# A nanobody's loops against a DUF1653 protein

A tyrosine sits on a short helix of the target, a DUF1653 domain-containing protein from Bacillaceae. Next to it, two strands present leucine and valine side chains, and the N-terminal tail supplies an arginine. Our binder is a 119-residue nanobody aimed at this site. Every structure here is a model, and every effect on binding is an estimate that no experiment has checked.

Target: MEGRIIVKRGEFYKHFKGNTYQVMGLALDSESKEVMVIYKSFKDEITWVRPYSEFTDVHPEHNVKRFKKVEVTE

Starting nanobody: EVQLVESGGGVVQPGGSLRLSCAASGSTSNGIAEAWYRQAPGKQRELVALIIIDGTTYSADSVKGRFTISRVNAKDTVYLQMNSLRPEDTALYYCYMSIARGGRQLKYWGQGTLVTVSS

This is the structural model for those sequences.
């Protein structure tokens, strides 16, 4: 079975600049109905939102994955 | 590119049921959301039901409890089960799909399938 890549609540992702975030969930933009990722910074506890398509993209200027899934142990 | 083809529309009496199907073809592996919208004559197109990549569904209040969206990923097909149909459900029903590409959510629409609820 082919599956889509899914960003799931509770998963951890590292931004290419080094900061780590936890996905708090997915949401819909109330006007555009675009799917958004809600994620929280480990560093400063700020909650951010970004389109799902951007969260999962290859950064257009830096040519690396914008976020990579990571495993947080211990 | 993605193409969407709806089927299953028709004429039905009040209280009846229909199941709409939307077959997607093309570059569908980056799909994020699928939905059904409807547009009655003289009215704006409105969201009826939506399913997103994690399987979560949303429905308009006017159809909650009566309409169910579902997706079979292996078939690239989305369904709308419509029960307890009412005359106000008469509309052209459009399939919608969004996909992730280059950081954007690209939006695709079918041509629509007509549902008429009339005695």
């Amino acid at each position: 079975m082919e599956g889509r890549i899914i960003v799931k609540r509770g998963e951890f992702y590292k931004h290419f600049k080094g900061n780590t975030y936890q996905v708090m969930g997915l949401a819909l933009d109330s006007e555009s109905k675009e799917v958004m990722v809600i994620y929280k910074s480990f560093k400063d506890e700020i909650t951010w939102v970004r389109p799902y398509s951007e969260f999962t993209d290859v950064h257009p200027e830096h040519n690396v994955k914008r976020f990579k899934k990571v495993e947080v142990t211990e | 590119e993605v193409q969407l083809v709806e089927s299953g529309g028709g004429v039905v009496q009040p209280g009846g049921s229909l199941r709409l199907s939307c077959a997607a073809s093309g570059s569908t592996s980056n799909g994020i959301a699928e939905a059904w919208y409807r547009q009655a004559p003289g009215k704006q197109r409105e969201l009826v039901a939506l399913i997103i990549i994690d399987g979560t569904t949303y429905s308009a209040d006017s159809v909650k409890g009566r309409f169910t969206i579902s997706r079979v990923n292996a078939k690239d097909t989305v369904y709308l089960q419509m029960n307890s149909l009412r005359p106000e459900d008469t509309a052209l029903y459009y399939c919608y799909m969004s996909i992730a590409r280059g950081g954007r959510q690209l939006k695709y629409w079918g041509q629509g399938t007509l549902v008429t609820v009339s005695s």

Residues are numbered sequentially along each chain, without an antibody numbering scheme. All substitutions are in the nanobody, and each mutant is compared with its parent, the best design up to that point.

## Where CDR1 and CDR2 meet the target

The first mutant pairs Ala33→Phe in CDR1 with Ile53→Leu in CDR2. Ala33 grazes the target's Val35, while Ile53 rests against the target's Arg4, Ile6 and Tyr52. The pair is a large predicted loss for binding, and no reliable complex emerges. A phenyl ring may not fit where a methyl group sat, though this mutant cannot separate the two changes.

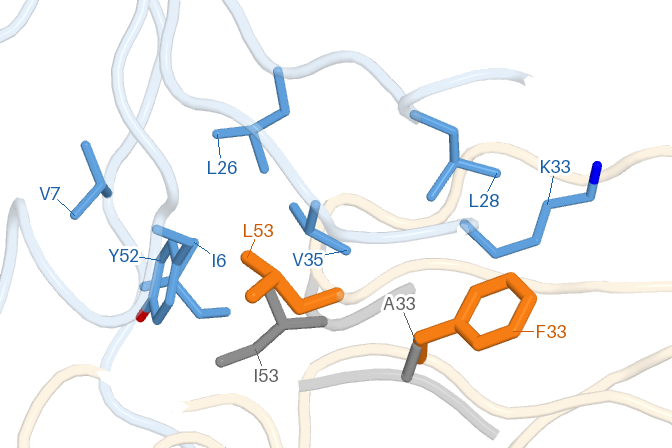
Ile53→Leu and Ala33→Phe near the target's Ile6, Val35 and Tyr52, with old side chains gray, new ones orange and target residues blue. These views use one predicted model apiece and draw its polar contacts as dashes; some don't hold up in repeat predictions, and the text doesn't count them.

Next, Ile53→Leu comes with Glu34→Asp, which shortens a CDR1 side chain that forms a salt bridge with the target's Arg4. This variant's modeled grip is about as tight as before, so the parent stays. Aspartate keeps the salt bridge, and leucine still touches the target's Ile6 and Tyr52. Since leucine is tolerated here, Phe33 becomes the likelier culprit in the first mutant.

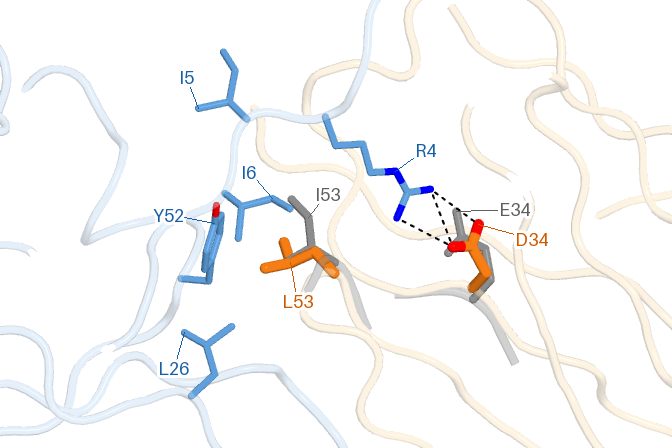
Ile53→Leu and Glu34→Asp near the target's Arg4, Ile6 and Tyr52.

Ile53→Pro replaces the same isoleucine with a compact ring. With it, the binder is predicted to hold the target about as firmly, and the parent is unchanged. Proline keeps the contact with the target's Tyr52 but exchanges Arg4 and Ile6 for Leu26 and Val35, apparently an even trade.

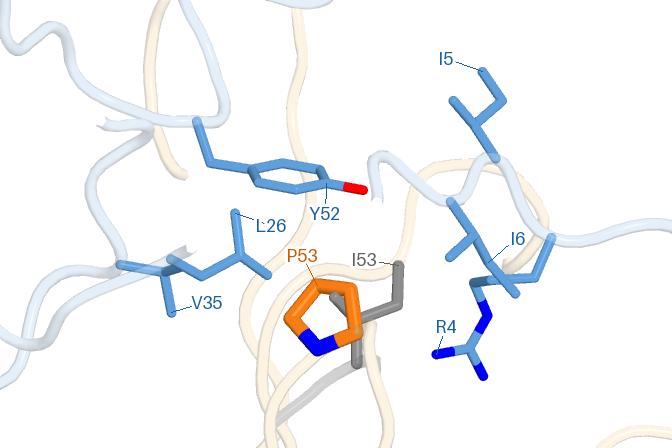
Ile53→Pro among the target's Ile6, Leu26, Val35 and Tyr52.

## CDR3 along the strand and helix

Ile53→Pro now joins two CDR3 substitutions, Ile99→Val and Gln105→Ser. Ile99 has no lasting contact, whereas Gln105 lies against the target's Glu34 and hydrogen-bonds to the backbone of its Val35. We'd expect this variant to bind more strongly than the parent, and all three changes carry forward.

Ser105 hydrogen-bonds to the target's Glu34, Val99 stays out of contact, and CDR1 finds new backbone hydrogen bonds to the target's tail. Proline alone was neutral, so the gain probably involves at least one CDR3 change.

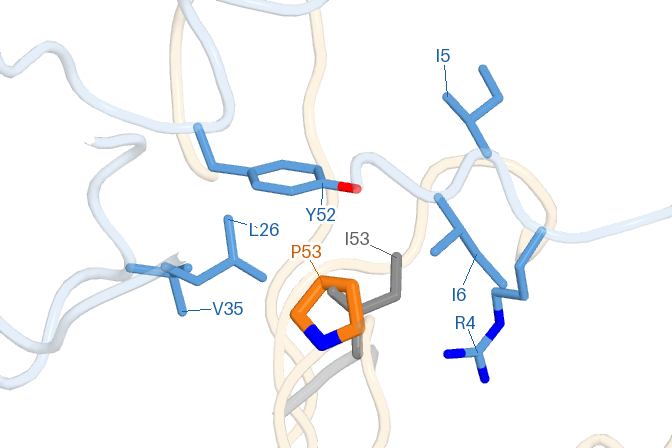
Ile53→Pro with the target's Arg4, Leu26, Val35 and Tyr52.

Ser98→Gln lengthens a CDR3 residue that makes no persistent contact. The substitution is a predicted gain for binding, and this mutant becomes the parent. Glutamine hydrogen-bonds to the backbone of the target's Lys33, and the binder's Ser105 adds a backbone hydrogen bond with the target's Ser53, although CDR1 gives up its new bonds to the tail. The longer amide side chain likely reaches a strand that serine could not.

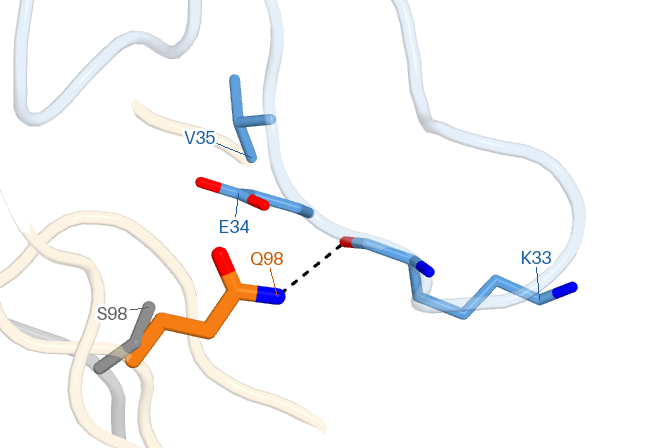
Ser98→Gln beside the target's Lys33, Glu34 and Val35.

The next mutant combines Pro53→Gly, Gly103→Ala and Arg104→Ser. Pro53 touches the target's Leu26, Val35 and Tyr52; Gly103 makes a backbone hydrogen bond with the target's Ser53, which Arg104 only brushes. The predicted grip is far looser than before, with no dependable binding pose. Glycine at 53 removes packing and rigidity, and alanine at 103 may restrict a turn, but neither effect is isolated.

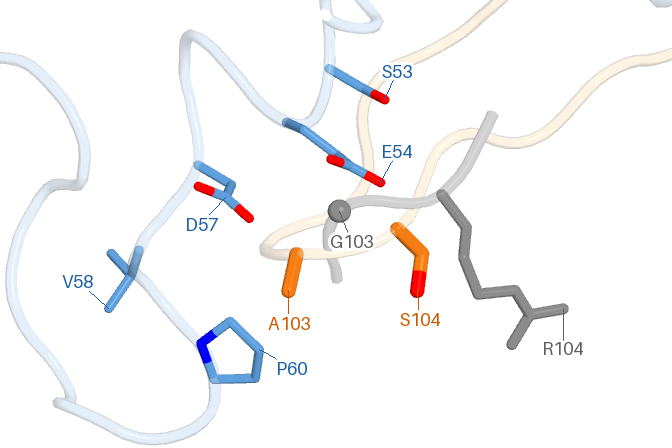
Gly103→Ala and Arg104→Ser near the target's Ser53, Glu54 and Asp57.

## The patch around Val35 and Tyr52

Ile32→Met alters a CDR1 residue nestled against the target's Val35, Tyr52 and Ser53. With methionine, the modeled binder holds the target less firmly, so isoleucine stays. Met32 keeps the helix contacts but loses the target's Val35, as does the binder's Ile52. Branched isoleucine seems to span strand and helix better than a flexible, unbranched chain.

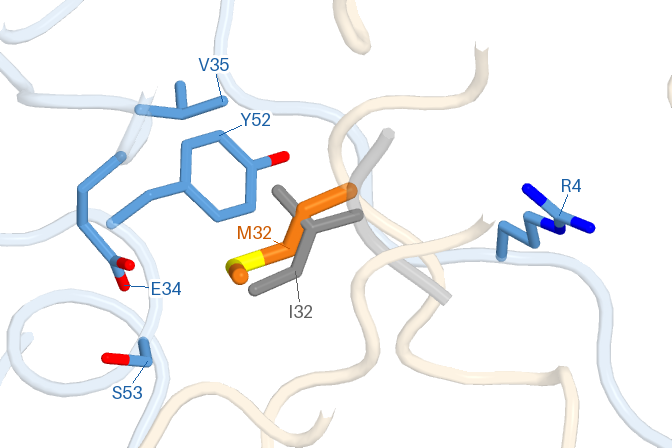
Ile32→Met near the target's Val35, Tyr52 and Ser53.

Ile32→Gly removes that side chain altogether, alongside Thr28→Ser and Leu50→Ser. Thr28 skims the target's Arg4, and Leu50 in CDR2 leans on the target's Leu28. We'd expect binding to be much weaker than the parent's, and the model finds no convincing arrangement. Stripping out two hydrophobic side chains plausibly leaves too little to cover the patch.

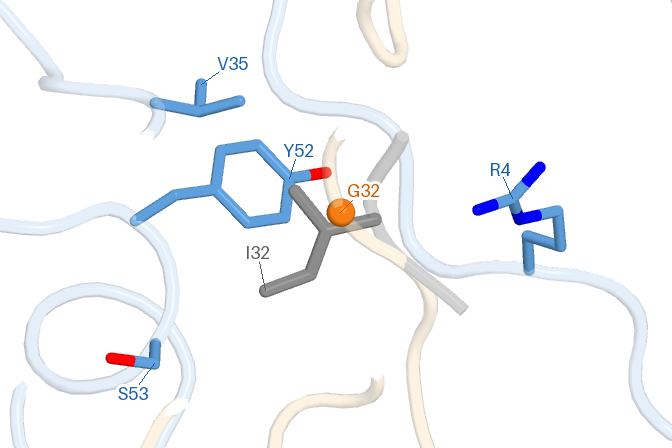
Ile32→Gly near the target's Val35, Tyr52 and Ser53.

Pro53→Leu swaps out the ring that contacts the target's Leu26, Val35 and Tyr52. It is a computed loss for binding, and proline stays. Leucine keeps the target's Tyr52 but turns from the strands toward Ile6, while the binder's Ile32 loses the target's Ser53. Similar leucine contacts were tolerated in the starting design, so the preference for proline may depend on the CDR3 changes made since.

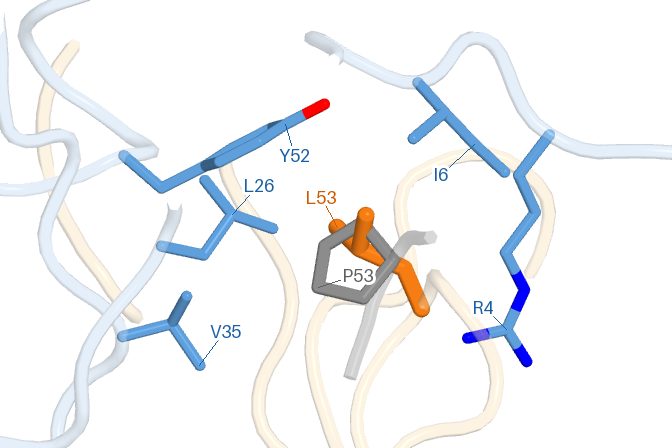
Pro53→Leu among the target's Ile6, Leu26, Val35 and Tyr52.

Pro53→Thr changes the same residue, together with Asp54→Tyr at a neighbor that touches the target's Leu26. This variant's grip is predicted to be far looser than before. Thr53 contacts only the target's Ile6, and Tyr54 lies on Ile6 and Lys8. The tip of CDR2 appears to have traded the central patch for the tail, though either substitution could be responsible.

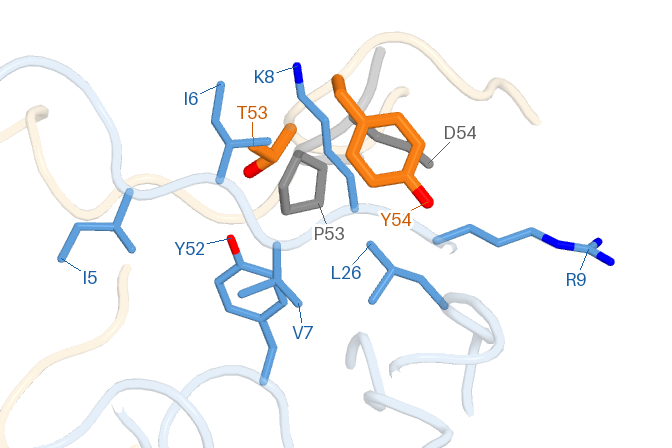
Asp54→Tyr and Pro53→Thr near the target's Ile6, Lys8, Leu26 and Tyr52.

## Across the strands, helix and tail

Ile52→Leu and Gln98→Arg come next. Ile52 in CDR2 covers the target's Leu26, Leu28 and Val35, and Gln98 bonds to the backbone of its Lys33. With both changes, the binder is expected to hold the target less firmly. Leu52 loses the target's Leu26, Arg98 bonds to the target's Ser32 backbone instead, and the bond from Ser105 to the helix disappears. Arginine may be too long to hold CDR3 in place, but its effect is mixed with leucine's.

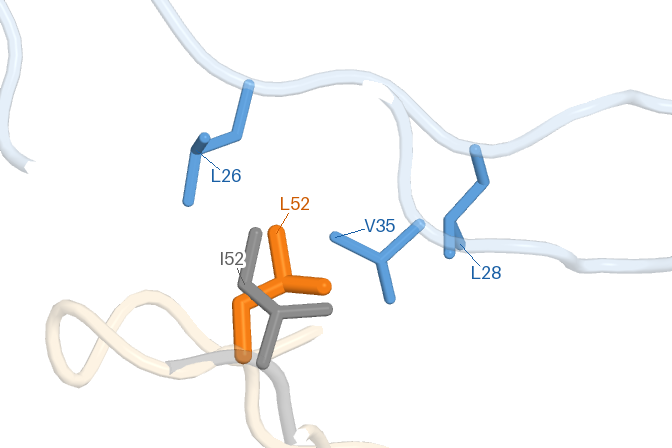
Ile52→Leu facing the target's Leu26, Leu28 and Val35.

Ser29→Tyr, Ala33→Leu and Ala100→Ile enlarge three small residues. Ser29 and Ala33 lightly touch the target's tail, Ala33 also grazes its Val35, and Ala100 in CDR3 sits on its Ser53. We'd expect much weaker binding than the parent's. Each new side chain finds a partner on the target: Tyr29 meets Arg4, Leu33 meets Val35, and Ile100 meets Tyr52 and Ser53. Yet the binder's Ile32, Leu47 and Ile52 all lose contacts, suggesting that the added bulk displaces existing packing.

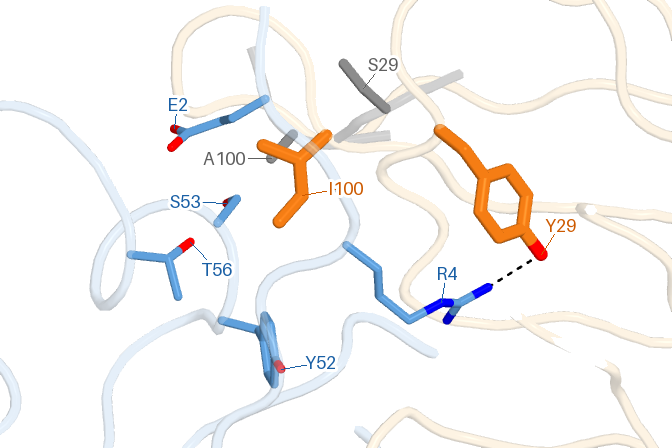
Ser29→Tyr and Ala100→Ile near the target's Arg4, Tyr52 and Ser53.

Gly103→Tyr adds a ring to the CDR3 residue whose backbone bonds with the target's Ser53. This is a predicted loss for binding, and glycine stays. Tyrosine retains that bond and lies against the target's Glu54 and Asp57, but the binder's Ser105 loses its own bond to Ser53. Contact with acidic side chains probably does little to repay the disturbance to the loop.

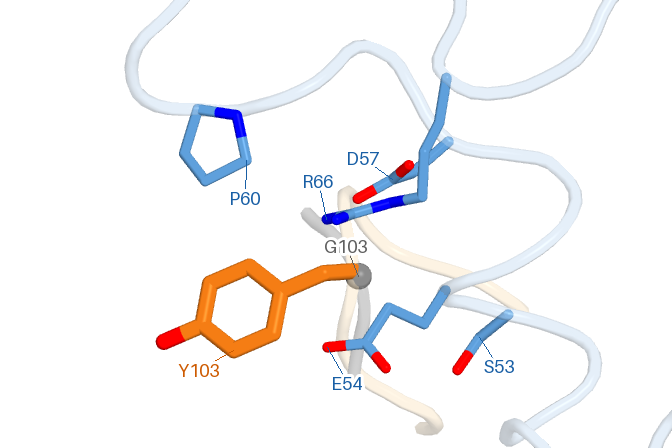
Gly103→Tyr beside the target's Ser53, Glu54 and Asp57.

Ile52→Phe and Gln98→His put rings at the positions facing the target's Leu26, Leu28 and Val35, and its Lys33 backbone. The modeled grip is far looser than before, and no trustworthy complex forms. Phenylalanine could crowd the strands, or histidine could miss glutamine's hydrogen bond; without a pose we cannot tell.

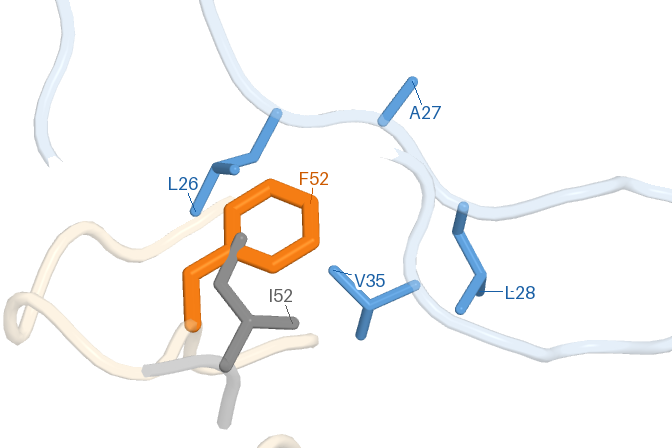
Ile52→Phe facing the target's Leu26, Leu28 and Val35.

Ser29→Lys, Ile32→Gln and Ala100→Thr form another trio. Ser29 skirts the target's tail, Ile32 spans its Val35 and helix, and Ala100 touches its Ser53. With these, the binder is predicted to hold the target much less firmly. Lys29 reaches the target's Ile5 and Thr100 keeps Ser53, but Gln32 retains only Tyr52. A polar amide is likely a poor match for this hydrophobic spot, though the other changes may contribute.

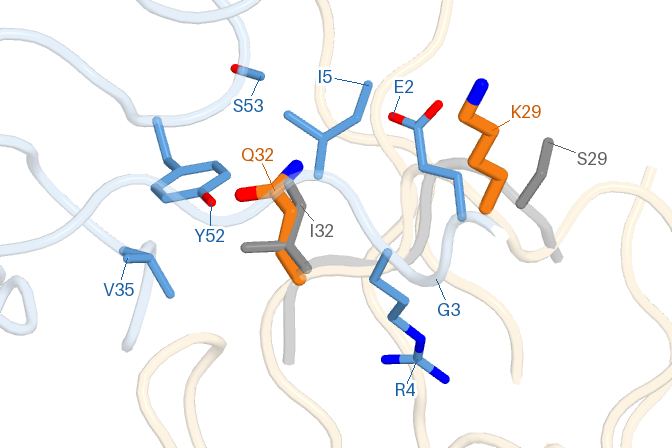
Ile32→Gln and Ser29→Lys near the target's Arg4, Ile5, Val35 and Tyr52.

Ile32→Gln appears again with Asp54→Val and Lys107→Gln. Asp54 rests on the target's Leu26, and Lys107 in CDR3 just reaches the target's Ser32. We'd expect binding to be far weaker than the parent's. Val54 touches the target's Lys8 and Leu26, Gln107 has no stable partner, and Gln32 again misses the target's Val35. Glutamine is never tested alone here, but the pattern echoes methionine's.

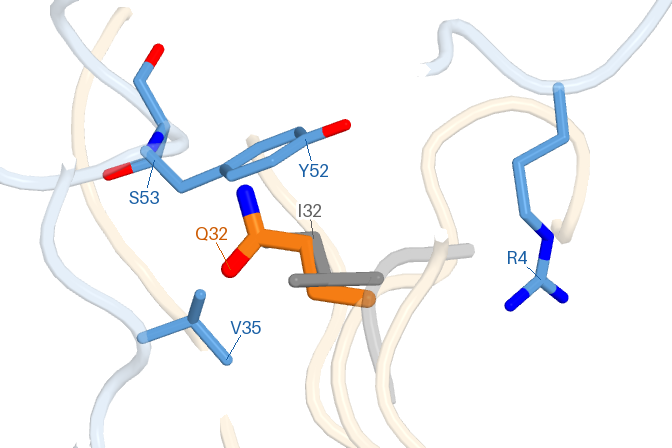
Ile32→Gln near the target's Val35, Tyr52 and Ser53.

Ile52→Asn makes the side chain over the target's Leu26, Leu28 and Val35 polar, while Tyr96→Gly removes a ring at the base of CDR3 that grazes the target's Ser32. The pair is a predicted gain for binding, and both changes are kept.

Asn52 touches only the target's Leu26, Gly96 makes no steady contact, and the binder's Pro53 and Asp54 lose some packing. Meanwhile, the binder's Thr28 hydrogen-bonds with the target's Met1 and Arg4. The nanobody may have settled toward the tail, but the local contacts do not explain the gain, and neither substitution can claim it alone.

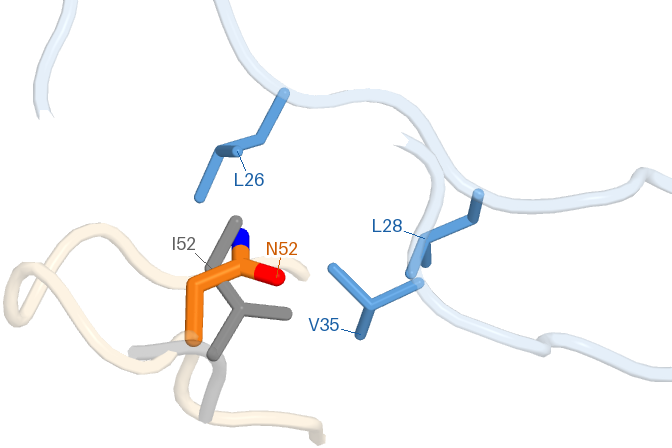
Ile52→Asn facing the target's Leu26, Leu28 and Val35.

## The whole interface

This last mutant is the best overall, with a confidently modeled interface and predicted binding far stronger than the starting nanobody's. It carries Ile52→Asn, Ile53→Pro, Tyr96→Gly, Ser98→Gln, Ile99→Val and Gln105→Ser.

Final nanobody: EVQLVESGGGVVQPGGSLRLSCAASGSTSNGIAEAWYRQAPGKQRELVALINPDGTTYSADSVKGRFTISRVNAKDTVYLQMNSLRPEDTALYYCGMQVARGGRSLKYWGQGTLVTVSS

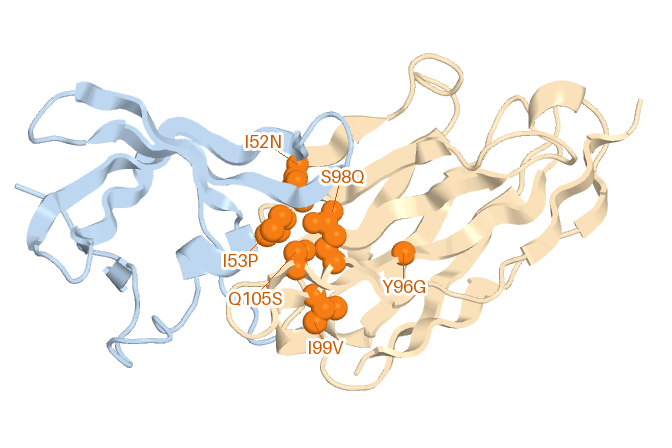
The final complex, with the target pale blue, the binder pale orange and side chains that differ from the start as orange spheres.

The predictions favor a compact hydrophobic center: branched Ile32 across the target's Val35 and Tyr52, with Pro53 also against that tyrosine. Leu50 and Tyr58 cover the target's Leu28. Binder position 52 need not be hydrophobic, at least when Gly96 accompanies it.

Around this center, the models favor polar contacts. Gln98 reaches the backbone of the target's Lys33 and Val35, while small Gly103 and Ser105 make backbone hydrogen bonds with its Ser53. An acidic side chain at binder position 34 pairs with the target's Arg4, and Thr28 joins the framework's Arg71, Asn73, Asp76 and Val78 around the target's Met1.

The clearest changes to avoid, each tested alone, are methionine at binder position 32, leucine in place of Pro53 and tyrosine at 103. Combinations that enlarge Ala33, make position 32 polar or strip out hydrophobic side chains also fare poorly. On this target, extra bulk tends to lower predicted binding when it disturbs the central packing or CDR3's hydrogen bonds to the helix.